How side chains shape a nanobody's hold on a Rieske domain-containing protein

The surface that the binder covers is a mostly nonpolar patch, built from strands and loops and edged with exposed backbone. It belongs to a Rieske domain-containing protein from Sphingopyxis macrogoltabida; Rieske domains typically carry an iron-sulfur cluster. The binder is a nanobody of 121 residues. No laboratory test stands behind any of this: the structures are computed, and so is every effect on binding. Residues are numbered sequentially along each chain, not by an antibody scheme.

Target sequence: MTERAMSGEESASATWHSVVDCSAVDSGEAYGAEINGQQIVIFHTEEGFFCTGNLCTHGEAMLSDGLLDGCIVECPLHFAQFDVRTGEALSSPAFIPVSSYPTRIVDEKVEILMPS
Starting binder sequence: QVQLQESGGGLVQAGGSLRLSCAASGRPSRSVVSGWYRQAPGKERELVATINNVGIIIYADSVRGRFTIARDNAKNTVYLQMNSLNPEDTAVYYCNAYFWLPGGHYTDEYWGQGTQVTVSS

Backbone model:
């Protein structure tokens, strides 16, 4: 998907978007959402909140439906594993990492950094 | 402790080129997002370019077609090739990156100290 806009009034930027209250996602759980047309998932781990793209490598399963163990999420379809902190694929030699989005907590909401 | 160090700034005539480098040291993991921002005198800091963990790149409209961001993961270094420079590109250029670090620290945002780019007319 293109990240550029061609317009006389716009410049590219990255902005923080509020996604969900921290209290709405219990530790060990995930929260899928769509922000700016991008399917994303927030993971609540013991190390904090992290955000990746929600579609597993080939778009056939959502990571929000996967098994989260610590900071490793396992795709429910092919058992590919990803590190939710970085988007890195950790298993299976034929894997592609998922996008990772910086996260922060502001006013008890999880925010992610996305292009606008 | 991650540190970002910019290099490659300087004085250049309009129409010229410069290549900025941003090296990460300390305990660098692969960055989630890396990028370049700039701040001209009297202006707010603005995004120039970013590259994320899967190679998706964003450019500010003012630099599109003239600047190229690239990443060398083996050297933990992000580059900004700046071509066709004009005086409006004069600014301090800052490297920015987001890293996750083990150990429970909350901030993943890092900035370099900046490198001056001056384009003479």
């Amino acid at each position: 998907m293109t990240e550029r806009a061609m317009s006389g009034e716009e410049s590219a930027s990255a902005t923080w978007h509020s996604v969900v209250d921290c209290s709405a996602v219990d530790s060990g759980e995930a929260y899928g959402a769509e922000i700016n047309g991008q399917q994303i998932v927030i993971f609540h781990t013991e190390e904090g909140f992290f955000c990746t793209g929600n579609l597993c490598t080939h778009g056939e399963a959502m990571l929000s439906d996967g098994l989260l163990d610590g900071c490793i999420v396992e795709c429910p379809l092919h058992f590919a594993q990803f590190d939710v902190r970085t988007g890195e694929a950790l298993s299976s030699p034929a894997f592609i990492p998922v996008s990772s989005y910086p996260t922060r907590i502001v006013d008890e909401k999880v925010e992610i950094l996305m292009p606008s | 402790q991650v540190q970002l160090q910019e290099s490659g700034g300087g004085l250049v005539q309009a129409g010229g080129s410069l290549r900025l480098s941003c090296a990460a040291s300390g305990r660098p993991s692969r960055s989630v997002v890396s990028g370049w921002y700039r701040q001209a005198p009297g202006k707010e800091r603005e995004l120039v370019a970013t590259i994320n963990n899967v190679g998706i790149i964003i450019y500010a409209d003012s630099v599109r077609g003239r600047f190229t961001i690239a990443r060398d993961n083996a050297k933990n270094t992000v580059y900004l090739q700046m071509n066709s420079l004009n005086p409006e590109d004069t600014a301090v250029y800052y490297c920015n990156a987001y890293f996750w670090l083990p150990g429970g620290h909350y901030t993943d945002e890092y900035w370099g100290q900046g490198t001056q780019v001056t384009v003479s007319s």

On the target, W16, P102, L113 and P115 offer nonpolar surface, the stretch from P97 to Y101 forms a loop with reachable backbone, and F50 and R85 lie toward another edge. On the starting binder, V32 and V33 in CDR1 meet the target around P102, while N53 and V54 in CDR2 follow the 97–100 loop. I58, also in CDR2, touches P115, and framework L47 touches A12 and S13. In CDR3, Y98 reaches W16, P102 and L113, and W100 lies against F50 and R85. This starting binder is the first incumbent, and each candidate below is compared with the incumbent of its moment.

Q: Could Y98→K give the binder a tighter hold on the target?
A: No, a much looser hold is predicted, and the incumbent stays. Binder Y98, in CDR3, rests against target W16, P102 and L113. The model gives no reliable placement for K98, so its new contacts cannot be read. A likely reason is that lysine brings a positive charge and no aromatic ring to a nonpolar pocket.

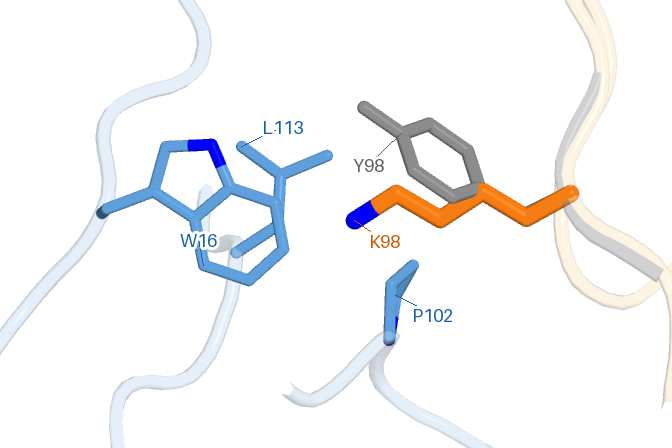
Close-up of Y98→K laid onto the earlier design's pose, with the old side chain gray, the new one orange, and target residues W16, P102 and L113 blue. The close-ups each come from a single predicted structure, whose polar contacts are dashed; the text counts only contacts that most of the models share.

Q: Could you please describe how the N53→Y/Y98→I variant fares against the target compared with the incumbent?
A: It is predicted to fare far worse, so it is set aside. In CDR2, the N53 side chain hydrogen-bonds to the backbone of target T86, V98 and S100; in CDR3, Y98 covers W16, P102 and L113. Neither replacement is placed with confidence. Tyrosine may not reproduce asparagine's compact polar fit, and isoleucine is nonpolar but has no ring. The pair leaves their shares of the loss unknown.

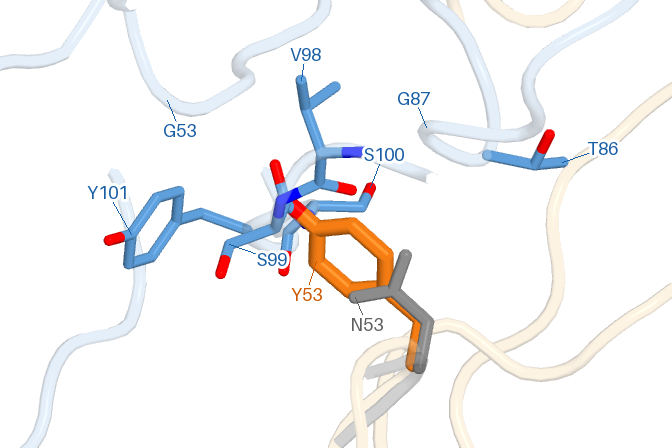
Close-up of N53→Y laid onto the earlier design's pose, with target residues including T86, V98, S99 and S100.

Q: Could you be kind and say whether after Y98→T the binder attaches to the target better than before?
A: No, it is predicted to attach much less well, and the incumbent remains. The same CDR3 tyrosine, facing target W16, P102 and L113, gives way to a small, polar, uncharged side chain whose position the model cannot settle. Since threonine carries no charge, charge alone probably does not explain the losses here; the missing aromatic bulk is a more general suspect.

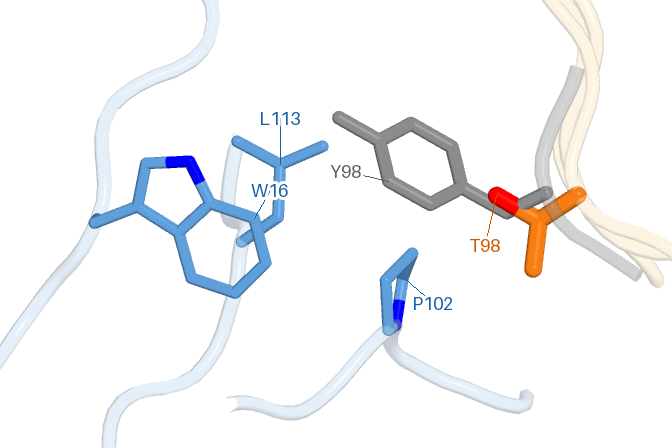
Close-up of Y98→T laid onto the earlier design's pose, with target residues W16, P102 and L113.

Q: How would V33→L change the interaction with the target?
A: It would strengthen it greatly, by prediction, and this candidate becomes the incumbent. Binder V33, in CDR1, touches only target P102. L33 keeps that contact and adds L113 and P115. Leucine is slightly larger than valine and just as nonpolar, so the gain plausibly comes from covering more of the nonpolar surface.

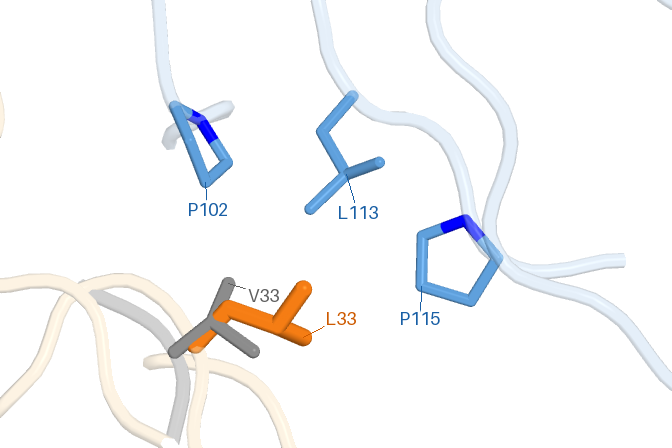
Close-up of V33→L, with target residues P102, L113 and P115.

Q: What is the expected affinity change for the T107→D variant?
A: A large decrease, so the incumbent keeps its place. T107, late in CDR3, lies against target P102, and its side chain hydrogen-bonds to the backbone of T103. D107 loses both interactions and keeps only a marginal contact with T103. Aspartate is charged where threonine is neutral, and the lost contacts probably account for at least part of the drop.

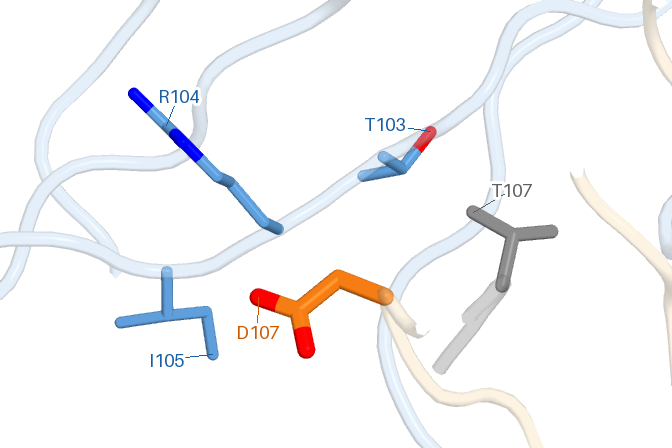
Close-up of T107→D, with the old binder laid onto the new pose and target residues T103, R104 and I105.

Q: What happens to affinity for the target when W100→S/D108→T is introduced into the binder?
A: Affinity is predicted to rise, and the double mutant is the new incumbent. In CDR3, W100 lies against target F50 and R85; S100 gives up F50, stays against R85 and hydrogen-bonds through its side chain to R85's backbone. Residue 108 has no lasting target contact before or after. Elsewhere in the loop, H105 gains a backbone-to-backbone hydrogen bond with F49, and Y106 now meets T103 and R104. The smaller serine may let the loop settle closer, but the two mutations are not separated.

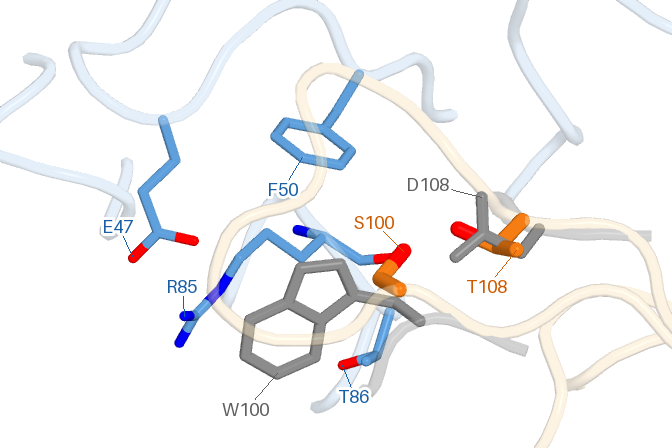
Close-up of W100→S/D108→T, with target residues E47, F50, R85 and T86.

Q: Could L33→F give the binder a tighter hold on the target?
A: No, a looser hold is predicted, and L33 stays in the incumbent. F33 still touches target P102, L113 and P115, exactly the residues L33 touches. The difference is next door: V32 loses Y101 and P102 and picks up T86. The bulkier ring may be pushing its neighbor aside, so more nonpolar size is not automatically better at this CDR1 position.

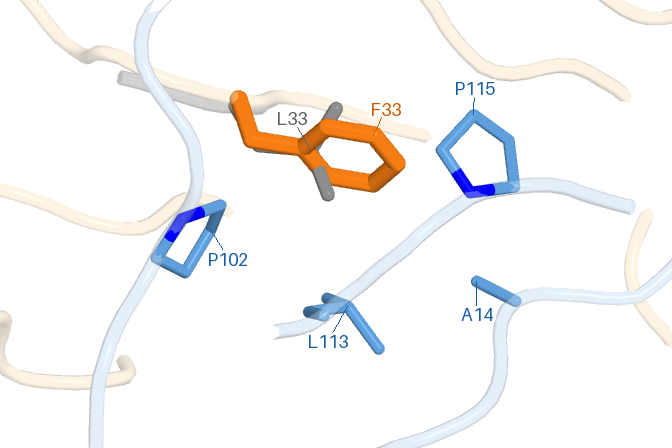
Close-up of L33→F, with target residues A14, P102, L113 and P115.

Q: Could you please describe how the I58→Y/Y59→L variant fares against the target compared with the incumbent?
A: It is predicted to fare about equally, so the incumbent is kept. In CDR2, Y58 holds I58's contacts with target P115 and S116 and adds a side-chain hydrogen bond to the backbone of S116. Y59 has only a glancing contact with A12, and L59 has none. Framework L47 also gains a backbone-to-backbone hydrogen bond with A12 and contact with A14. These extras bring no predicted benefit, and the contacts do not show why.

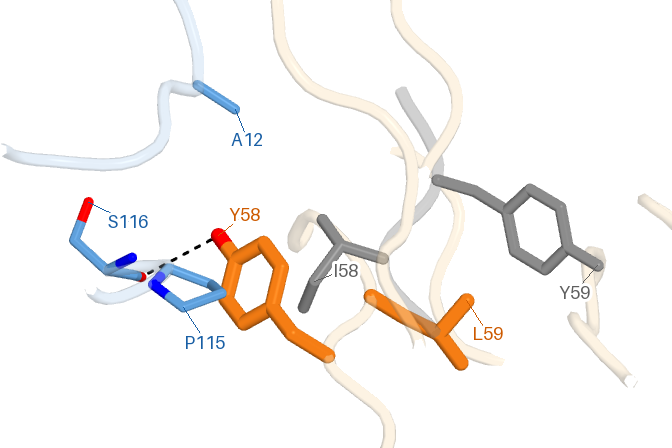
Close-up of I58→Y/Y59→L, with target residues A12, P115 and S116.

Q: Could you be kind and say whether after R30→W/S100→R the binder attaches to the target better than before?
A: No, it is predicted to attach less well, and the incumbent stands. In CDR1, W30 settles against target T86, where R30 only grazes T86 and P97. In CDR3, R100 touches F50 and R85 and keeps the hydrogen bond to R85's backbone, but places its positive charge near R85's own. H105 also loses its backbone bond with F49, Y106 loses T103, and T107 loses a backbone hydrogen bond to T103. Charge repulsion is a plausible contributor, though W30 cannot be cleared.

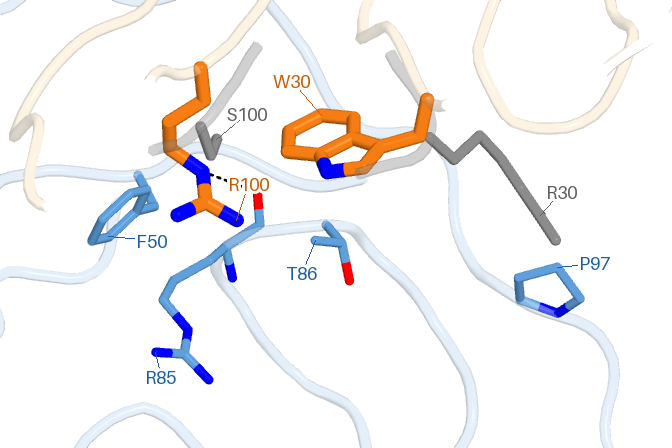
Close-up of R30→W/S100→R, with target residues F50, R85, T86 and P97.

Q: How would G104→A/H105→L change the interaction with the target?
A: It would strengthen it, by prediction, and the pair enters the incumbent. Both residues are in CDR3. A104, like G104, only skims target E47 and F50, and L105 keeps the backbone-to-backbone hydrogen bond that H105 makes with F49. The listed contacts are therefore unchanged and do not explain the gain, nor can it be assigned to either mutation.

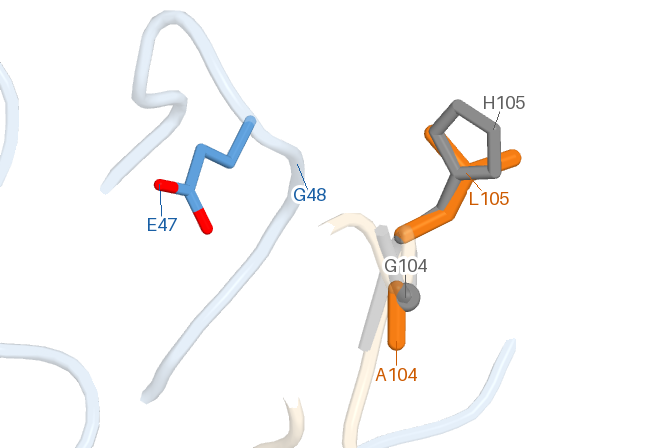
Close-up of G104→A/H105→L, with target residues E47 and G48.

Q: What is the expected affinity change for the T107→N variant?
A: A decrease, so T107 stays in the incumbent. N107 keeps the contact with target P102 and the hydrogen bonds with T103, and even adds a backbone-to-backbone bond and another hydrogen bond to T103. On contacts alone it looks at least as good, so they do not explain the result. It is a useful caution: a longer list of hydrogen bonds need not mean stronger predicted binding.

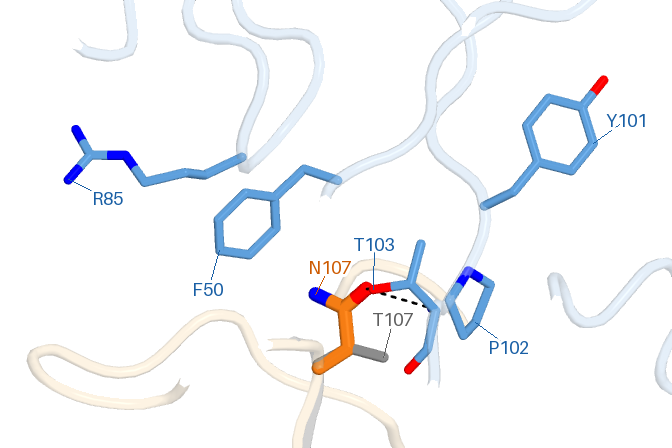
Close-up of T107→N, with target residues F50, R85, Y101, P102 and T103.

Q: What happens to affinity for the target when L105→F/Y106→F is introduced into the binder?
A: Affinity is predicted to hold roughly steady, and the incumbent is retained. In CDR3, F105 keeps the backbone bond with target F49 and adds contact with E47, G48 and F49. F106 still covers T103, R104 and I105, as Y106 does, and adds F49. In CDR2, T50 loses its contact with P115. The new aromatic contact may be offset by that loss, and Y106's hydroxyl does not appear essential in this pairing.

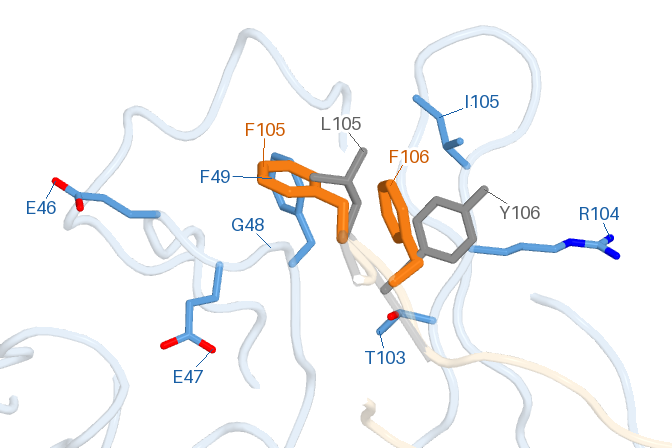
Close-up of L105→F/Y106→F, with target residues including E47, F49, T103 and R104.

Q: Could S100→G/T107→S give the binder a tighter hold on the target?
A: No, the hold is predicted to stay similar, so the incumbent does not change. Without a side chain, G100 loses the hydrogen bond to target R85's backbone and merely brushes F50, R85 and T86. S107 keeps P102 and the hydrogen bonds to T103, and adds more contact with T103. G103 gains a backbone hydrogen bond to E47. Serine shares threonine's hydroxyl, which may be why position 107 keeps its bonds; the gains and losses may roughly cancel.

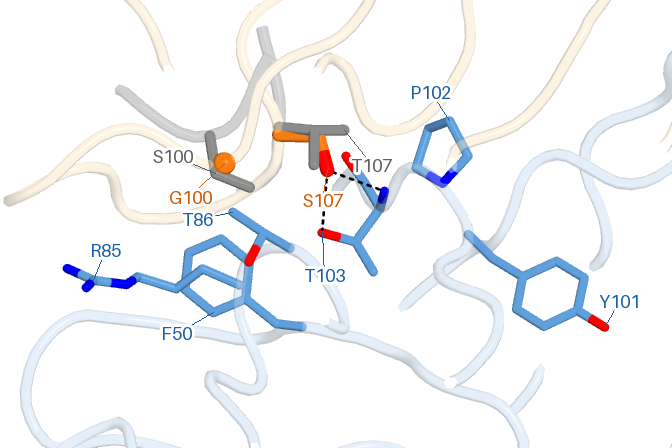
Close-up of S100→G/T107→S, with target residues including F50, R85, P102 and T103.

Q: Could you please describe how the N52→K/L105→I variant fares against the target compared with the incumbent?
A: It is predicted to fare far worse, and the incumbent is unchanged. N52, in CDR2, has only slight contact with target S99 and S100, while L105, in CDR3, shares a backbone-to-backbone hydrogen bond with F49. The model cannot place either new residue dependably. Lysine adds a positive charge and isoleucine a different nonpolar shape, but nothing here shows which matters more.

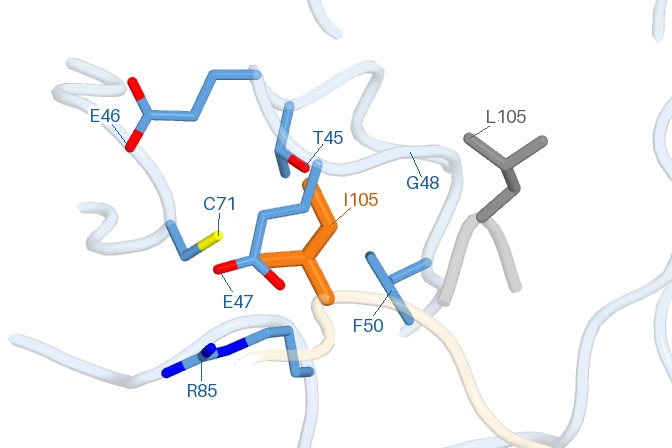
Close-up of L105→I laid onto the earlier design's pose, with target residues including E47, G48, F50 and R85.

Q: Could you be kind and say whether after N52→Y/I58→R the binder attaches to the target better than before?
A: No, it is predicted to attach much less well, and the incumbent holds. Both mutations are in CDR2. Y52 gains contact with target Y101, M114 and P115 and a side-chain hydrogen bond to the backbone of L113; R58 still touches P115. Yet L33 and T50 both lose P115, while S100 gains F50. Arginine's charge suits nonpolar P115 poorly, which may contribute, but Y52 could also be responsible.

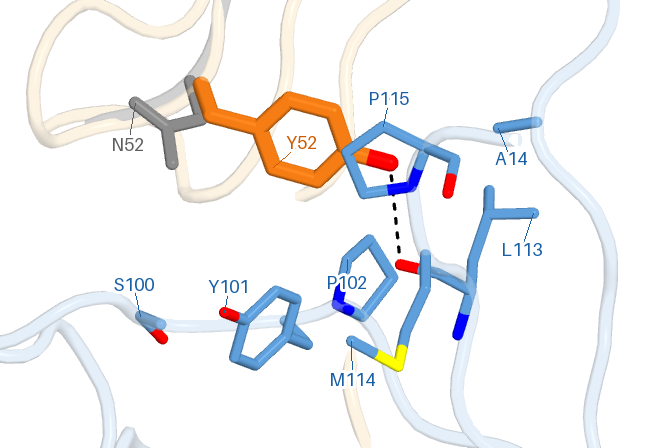
Close-up of N52→Y, with target residues including Y101, L113, M114 and P115.

Q: How would N53→Y/T107→E change the interaction with the target?
A: It would weaken it severely, by prediction, so the incumbent stays. N53 supplies side-chain hydrogen bonds to the backbone of target T86, V98 and S100, and T107 does the same for T103 while touching P102. Neither new residue has a trustworthy position. Losing asparagine's compact polar group and adding a negative charge at 107 could both hurt, in unknown proportion.

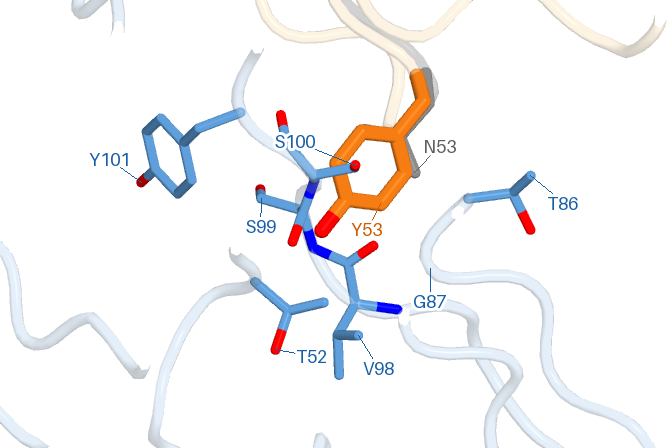
Close-up of N53→Y laid onto the earlier design's pose, with target residues including T86, V98, S99 and S100.

Q: What is the expected affinity change for the N53→Y/Y98→R variant?
A: A large decrease, and the incumbent is kept. The mutations replace N53, with its hydrogen bonds to the target's backbone, and Y98, with its contacts to W16, P102 and L113. The model offers no dependable pose for either new side chain. Arginine puts a charge against nonpolar surface, a likely handicap, but the effect of N53→Y is again not isolated.

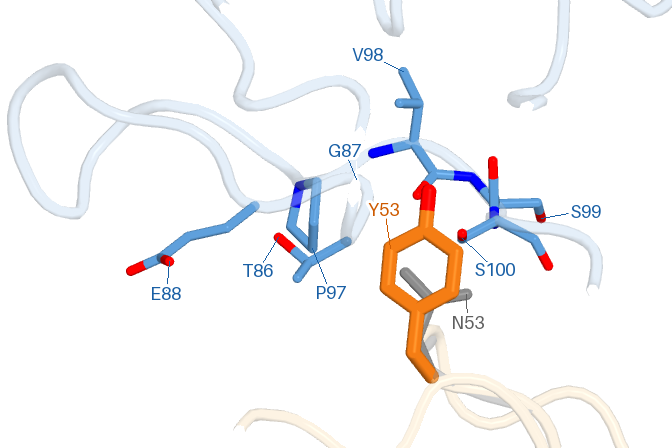
Close-up of N53→Y laid onto the earlier design's pose, with target residues including T86, V98, S99 and S100.

The best design overall is the incumbent formed by G104→A/H105→L. Relative to the starting binder it carries V33→L, W100→S, G104→A, H105→L and D108→T, and it is predicted to bind far better.

Final binder sequence: QVQLQESGGGLVQAGGSLRLSCAASGRPSRSVLSGWYRQAPGKERELVATINNVGIIIYADSVRGRFTIARDNAKNTVYLQMNSLNPEDTAVYYCNAYFSLPGALYTTEYWGQGTQVTVSS

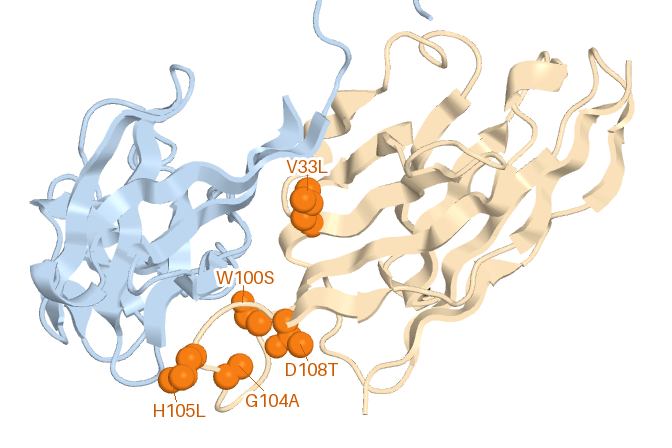
The whole final complex, with the target pale blue, the binder pale orange, and the side chains that differ from the start shown as orange spheres.

What does this target want from a binder? The predictions favor a nonpolar center with neutral, polar contacts around it. At 33, a mid-sized nonpolar side chain is favored: leucine beats both valine and phenylalanine against P102, L113 and P115. At 98, tyrosine is the one to keep against W16, P102 and L113; lysine and threonine each fail alone in the model, while isoleucine and arginine fail only alongside N53→Y.

At 53, asparagine suits the backbone of T86, V98 and S100; tyrosine there always appears in a poor pair, so its own cost is unproven. At 107, threonine is the safest choice beside P102 and T103. Serine seems tolerable in a pair, asparagine is worse, aspartate is much worse, and glutamate is suspect.

At 100, small serine is favored near R85, glycine may be tolerated, and arginine is doubtful. At 105, leucine belongs to an improved pair and phenylalanine to a neutral one, while isoleucine appears only in a poor one. At 58, isoleucine or tyrosine seems acceptable beside P115, and arginine is a risk. Above all, the predictions advise against placing charge on the nonpolar patch, and against judging a mutation by its number of contacts alone.